# Mutating a minibinder against a DUF1934 domain-containing protein

The target was a DUF1934 domain-containing protein from an Oscillospiraceae bacterium.

Target sequence: MAADETVYAEGKDIVIGEIMDLCDGYTCAVIEGRGENGEAEPLSITDKTKTKTFINNISDKNGNFICTLQVVVKGMYSPTDRTSEITSLNYTYSEIDSSLISISDNISGNTAVLRLYYLGKYIGNFNYRISYNGNIEQS

Starting binder: MKLKFVAIIALADNEALVIYQDSKTGKIIGKVYVFDYNDDGDDIAIEEKMPEEEAKKNLEEYLKKQ

All structures and binding changes were computed predictions, not measurements.

## S23E

The S23E variant was predicted to match the starting binder, which remained the baseline. The serine, in a binder loop, had no lasting contact with the target, and the longer glutamate only grazed target N64, apparently too peripheral a contact to matter.

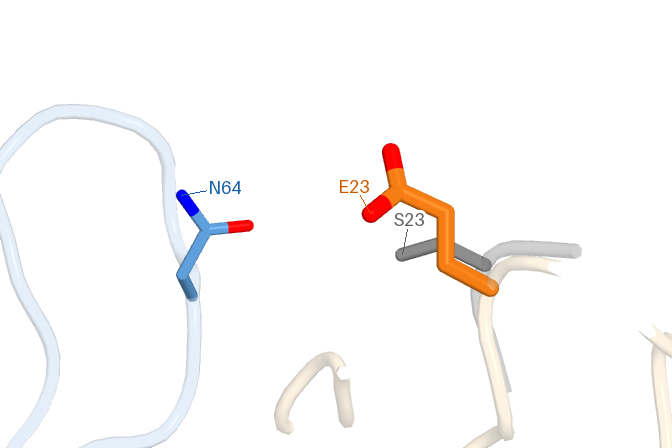
S23E beside target N64, with the old side chain gray, the new one orange and target residues blue. The close-ups each come from a single predicted structure, whose polar contacts are dashed; a bond that most other predictions lack is treated as absent in the text.

## I8M+D43E

Once I8M+D43E was introduced, predicted binding tightened, and this became the baseline. On strand 1, flexible methionine kept isoleucine's contacts with target I16, A29 and I31 and added V30. On strand 4, aspartate had rested against target T51 and bonded to T53 through its backbone. Glutamate, one carbon longer, added side-chain hydrogen bonds to target T53 and the backbone of R34 and G35. Either mutation could have supplied the gain.

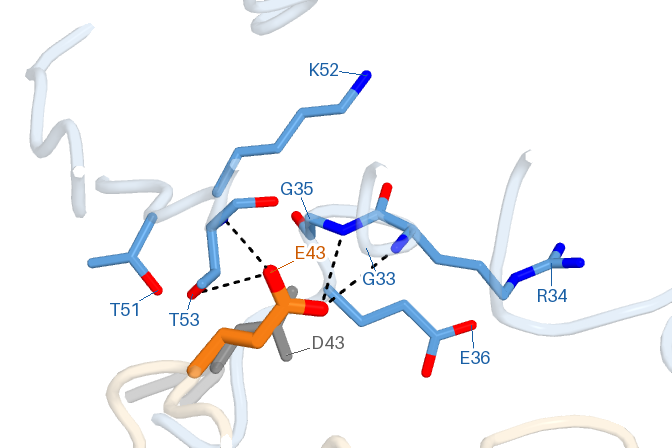
D43E with target G33, R34, G35, T51 and T53.

## Y33W

Carrying Y33W, the modelled complex appeared more stable than the baseline, so the mutation was kept. On strand 3, tyrosine had lain against target I55; tryptophan covered both I55 and T68. The broader ring probably buried more surface, outweighing a lost hydrogen bond from binder Y20 to target T68.

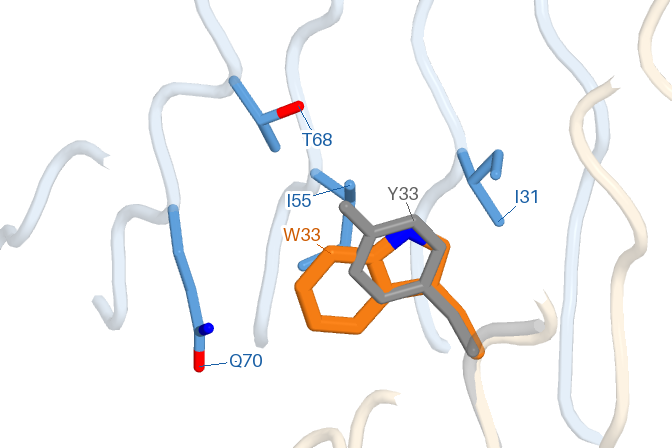
Y33W with target I31, I55, T68 and Q70.

## K4Y+I44S

The K4Y+I44S variant was expected to bind more weakly than the baseline and was dropped. Lysine on strand 1 had hydrogen-bonded to target N64 and the backbone of N62, whereas tyrosine merely leaned on N64. Binder position 44, on strand 4, skimmed target T53 either way. The lost bonds may have mattered, as may serine's lower preference for strands.

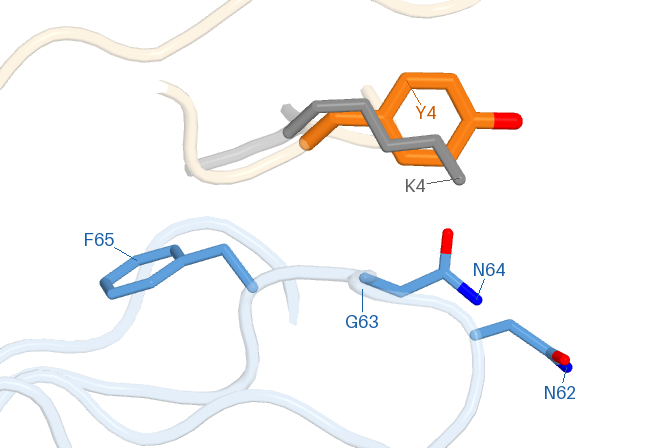
K4Y with target N62, G63, N64 and F65.

## A10K

For A10K, the predicted binding outlook was strongly negative, and the baseline stood. Alanine on strand 1 had lightly touched target A9 and I16. Lysine found no stable partner in this model, the binder shifted, and binder M8 lost target I16. The rearrangement may explain the drop.

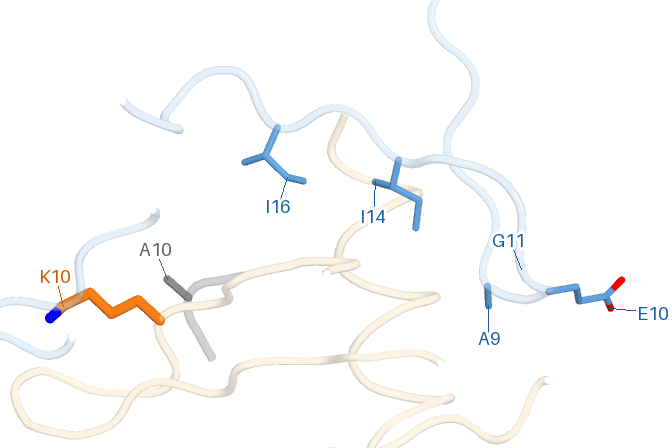
A10K with target A9, I14 and I16.

## E43T+E61A

Versus the baseline, E43T+E61A was predicted to bind far worse and was discarded. Threonine retained the backbone hydrogen bond to target T53 but lost glutamate's side-chain bonds and its packing against target G33 and T53. Binder position 61, in the helix, was away from the interface, so the shorter reach at 43 was the likelier cause.

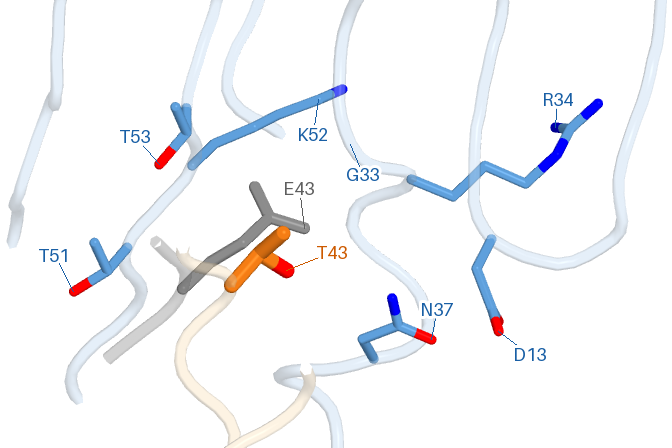
E43T with target G33, R34, T51 and T53.

## E48K

E48K equalled the baseline in predicted binding and was not kept. Neither side chain at this strand 4 position engaged the target, which probably explains why reversing the charge was tolerated.

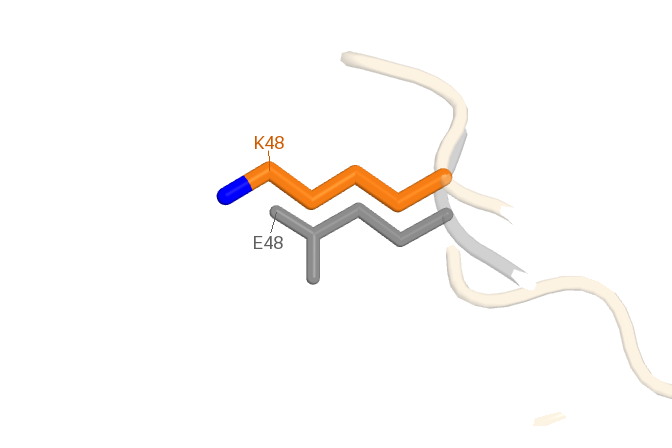
E48K, with no target residue near enough to draw.

## N14P+E15R

With N14P+E15R introduced, modelled binding was neither tighter nor weaker, and the baseline stayed. The loop asparagine's contact with target D13 gave way to proline's glancing contacts with target I14 and R34; position 15, on strand 2, still brushed target I14. Binder D13 lost backbone hydrogen bonds but gained a salt bridge to target R34, perhaps an even trade.

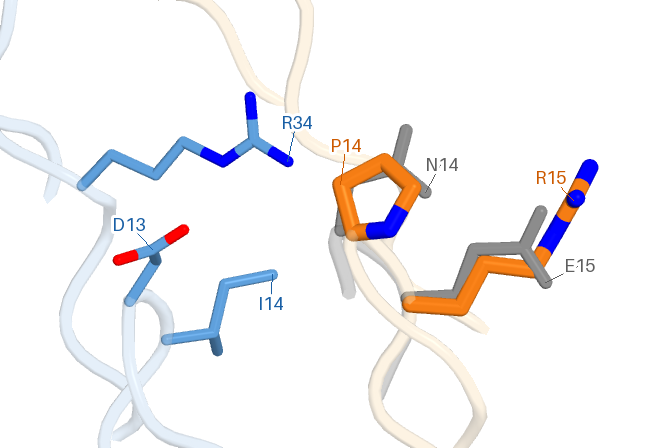
N14P+E15R with target D13, I14 and R34.

## A12I+F35H

Carrying A12I+F35H, the computed complex appeared far less stable than the baseline, and both were dropped. Phenylalanine on strand 3 had spanned target I14, I31, E32, G33, T53 and I55. In a shifted pose, the smaller, more polar histidine retained only G33 and T53. Losing the isoleucines was plausibly costly, although A12I on strand 1, which gave up faint contacts with target G11 and I14, may have contributed.

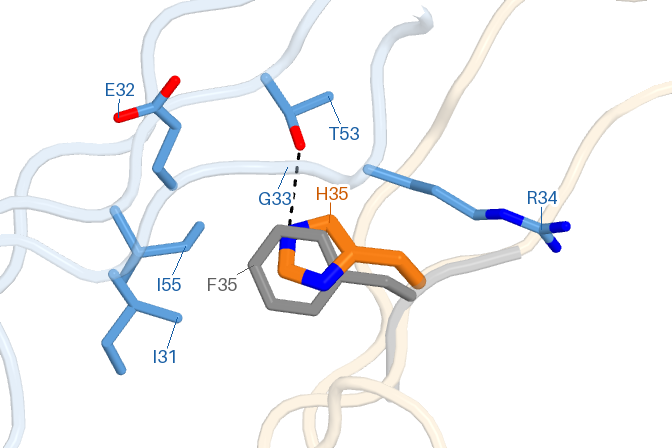
F35H with target I31, G33, T53 and I55, the old binder overlaid on the new pose.

## I9E+G41P

The I9E+G41P variant was expected to bind far more weakly than the baseline and was rejected. Binder I9, on strand 1, had made no persistent target contact, and G41, on strand 4, had skirted target N37, G38 and E39. The variant could not be placed reliably, leaving no new contacts to interpret. Either the added charge or proline's rigid backbone might have disturbed the binder's sheet.

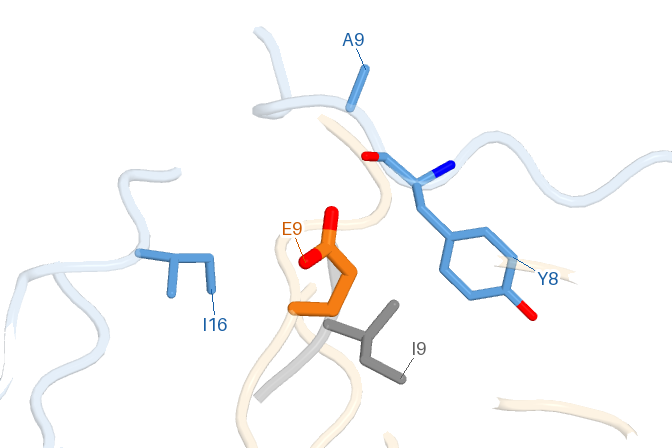
I9E near target Y8, A9 and I16, the variant overlaid on the earlier pose.

## A10K+L59Y

For A10K+L59Y, the predicted outlook was positive, and the pair joined the baseline. Where alanine had made only faint contacts, lysine now lay along target D13, I14 and I16, forming a salt bridge with that aspartate. Helix position 59 contacted the target neither before nor after. Since A10K alone had fared badly on the same baseline, L59Y made the difference, perhaps through the binder's own packing; the contacts did not show how.

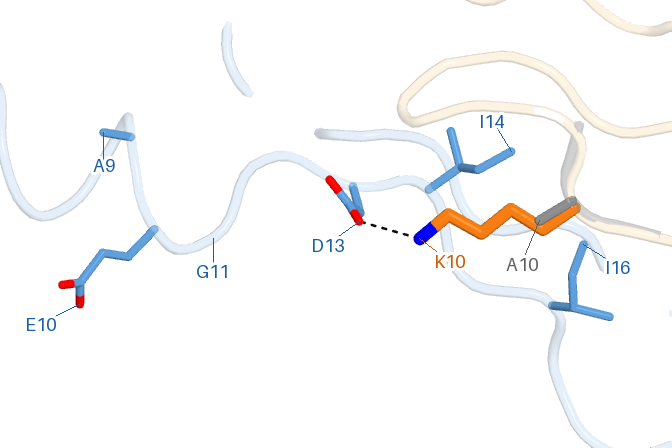
A10K with target D13, I14 and I16.

## D42Y+A45Q

Against the baseline, D42Y+A45Q bound far worse in the prediction and was set aside. On strand 4, D42 had formed a salt bridge with target K74, and A45 had sat against target I55. No dependable binding geometry emerged, so lost charge and added bulk remained only possible explanations.

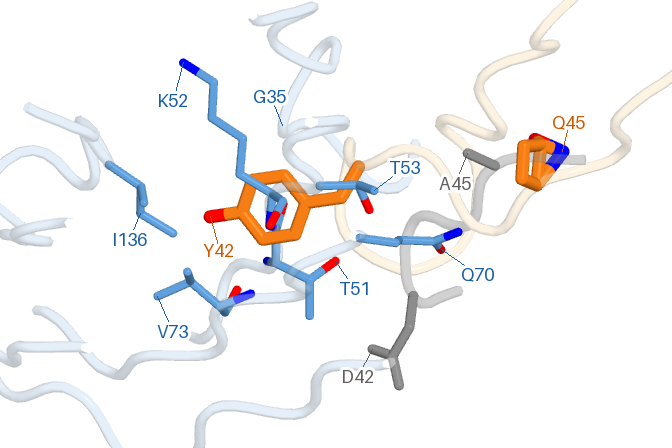
D42Y+A45Q near target T51, T53 and Q70, the variant overlaid on the earlier pose.

## M8V+E43K

M8V+E43K was predicted to fall far short of the baseline and was not retained. The smaller valine kept target I16 and I31 but lost A29 and V30. Lysine preserved only a backbone hydrogen bond to target T53, as threonine had. Length alone therefore seemed insufficient: glutamate's carboxylate accepts hydrogen bonds, which lysine's charged tip cannot do.

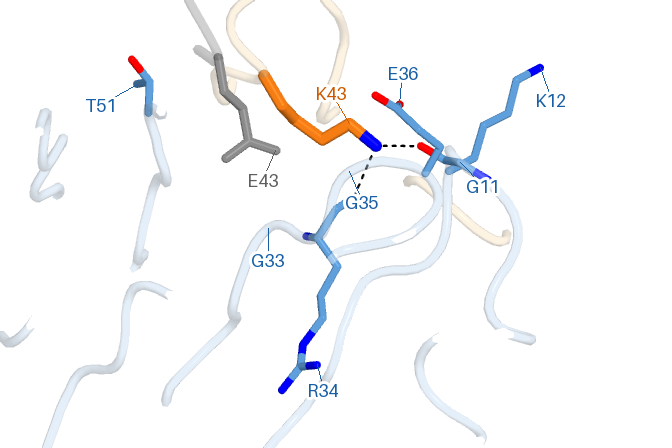
E43K with target G33, R34, G35 and T51.

## K10Y+N14L

Once K10Y+N14L was introduced, predicted affinity hardly changed, so the baseline remained. Tyrosine gave up the salt bridge to target D13 for backbone pairing with target V15 and contacts with E32 and R34. Binder position 14 moved from target R34 to G33. The whole binder shifted, with M8 trading hydrophobic contacts for backbone pairing with target G17. The new arrangement apparently offset the losses.

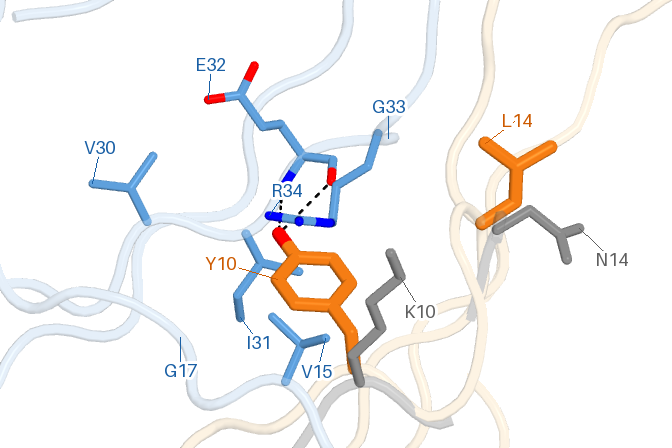
K10Y+N14L with target V15, E32, G33 and R34, the old binder overlaid on the new pose.

## K4D+A45Q

Carrying K4D+A45Q, the modelled complex looked much less stable than the baseline, and neither was kept. The short aspartate lost lysine's hydrogen bonds to target N62 and N64. Glutamine exchanged alanine's contact with target I55 for hydrogen bonds to T53 and Q70, while binder D42 lost its salt bridge to target K74. The new bonds seemingly could not repay these losses.

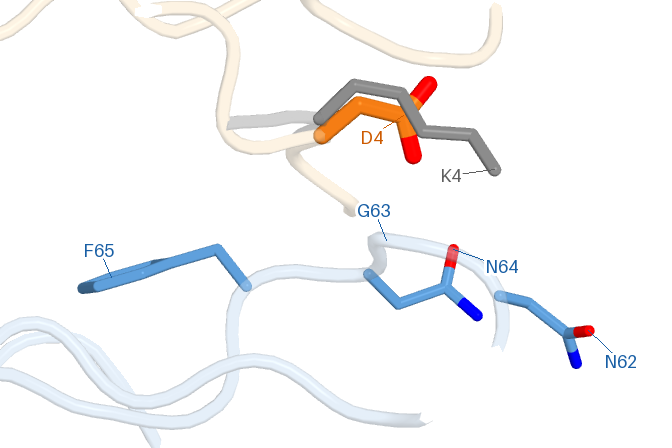
K4D with target N62, G63, N64 and F65.

## A16R+G41R

The A16R+G41R variant was expected to show much weaker binding than the baseline and was discarded. On strand 2, R16 kept alanine's contact with target I31 and bonded to the E32 backbone. Binder position 41 went from grazing target N37 to backbone pairing with T51. However, the binder moved, possibly to accommodate the bulky arginines: M8 lost target A29 and V30, and K10 its packing against target D13.

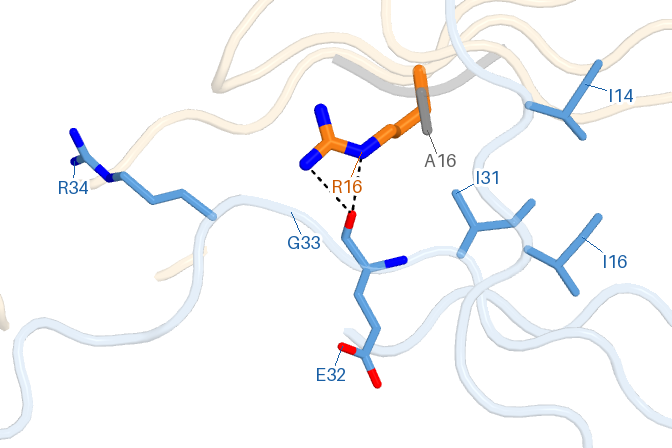
A16R with target I14, I16, I31 and E32.

## K4T+M8I

For K4T+M8I, the predicted outlook was neutral, leaving the baseline in place. Threonine replaced lysine's hydrogen bonds with packing against target G63, so those bonds seemed dispensable. Isoleucine kept target I16, A29 and I31, losing only V30. This hinted that D43E had driven the gain from I8M+D43E, though it was not tested alone.

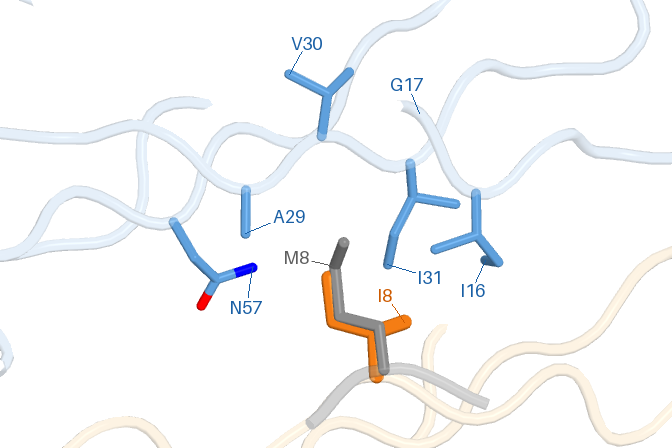
M8I with target I16, A29, V30 and I31.

## E15Y+E47R

Versus the baseline, E15Y+E47R was computed to bind far worse and was dropped. On strand 4, arginine turned a like-charge pairing with target E95 into a salt bridge and bonded to target S94. Yet tyrosine lost position 15's slight contact with target I14, binder M8 lost target I16, and binder K10 lost its salt bridge to target D13. These losses probably outweighed the local gain, though either mutation could have caused them.

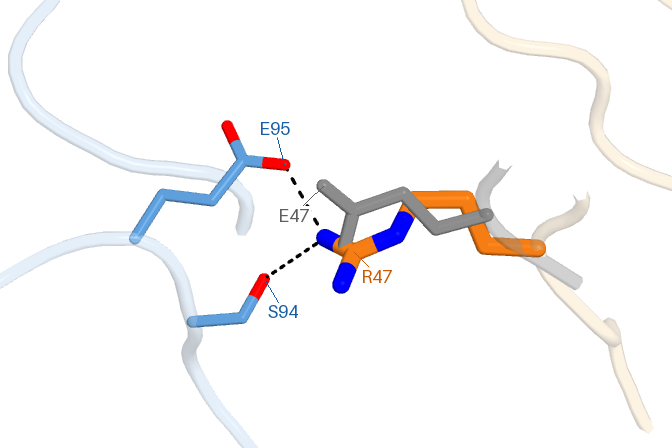
E47R with target S94 and E95.

## I8M+A10K+Y33W+D43E+L59Y

The best design carried these five mutations and was predicted to bind far better than the start, with a confidently modelled interface.

Final binder: MKLKFVAMIKLADNEALVIYQDSKTGKIIGKVWVFDYNDDGDEIAIEEKMPEEEAKKNYEEYLKKQ

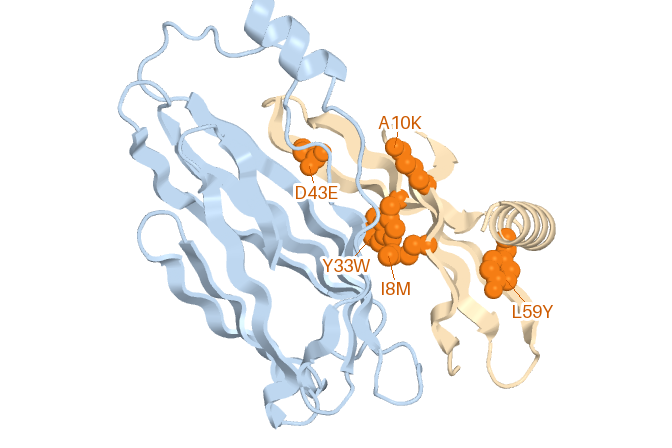
The final complex, with the target pale blue, the binder pale orange and side chains differing from the start as orange spheres.

The predictions favored hydrophobic coverage of the target's isoleucines: methionine or isoleucine at binder position 8 against target I16 and I31, tryptophan at 33 against I55, and phenylalanine at 35 across I14, I31 and I55. Binder L3 and F5 added backbone pairing with target F65 and G63.

Around this core, they favored glutamate at 43, bonding to target T53 and the R34–G35 backbone, and lysine at 10 facing target D13, provided tyrosine occupied 59. The best design also retained salt bridges from binder D42 to target K74 and binder K31 to target E95.

The predictions disfavored variants with threonine or lysine at 43, histidine at 35, tyrosine or aspartate at 4, or larger residues replacing binder A16, G41 and A45. Those warnings all came from paired mutations, so individual blame stayed uncertain. More broadly, they favored judging each new hydrogen bond or salt bridge against what the rest of the interface lost.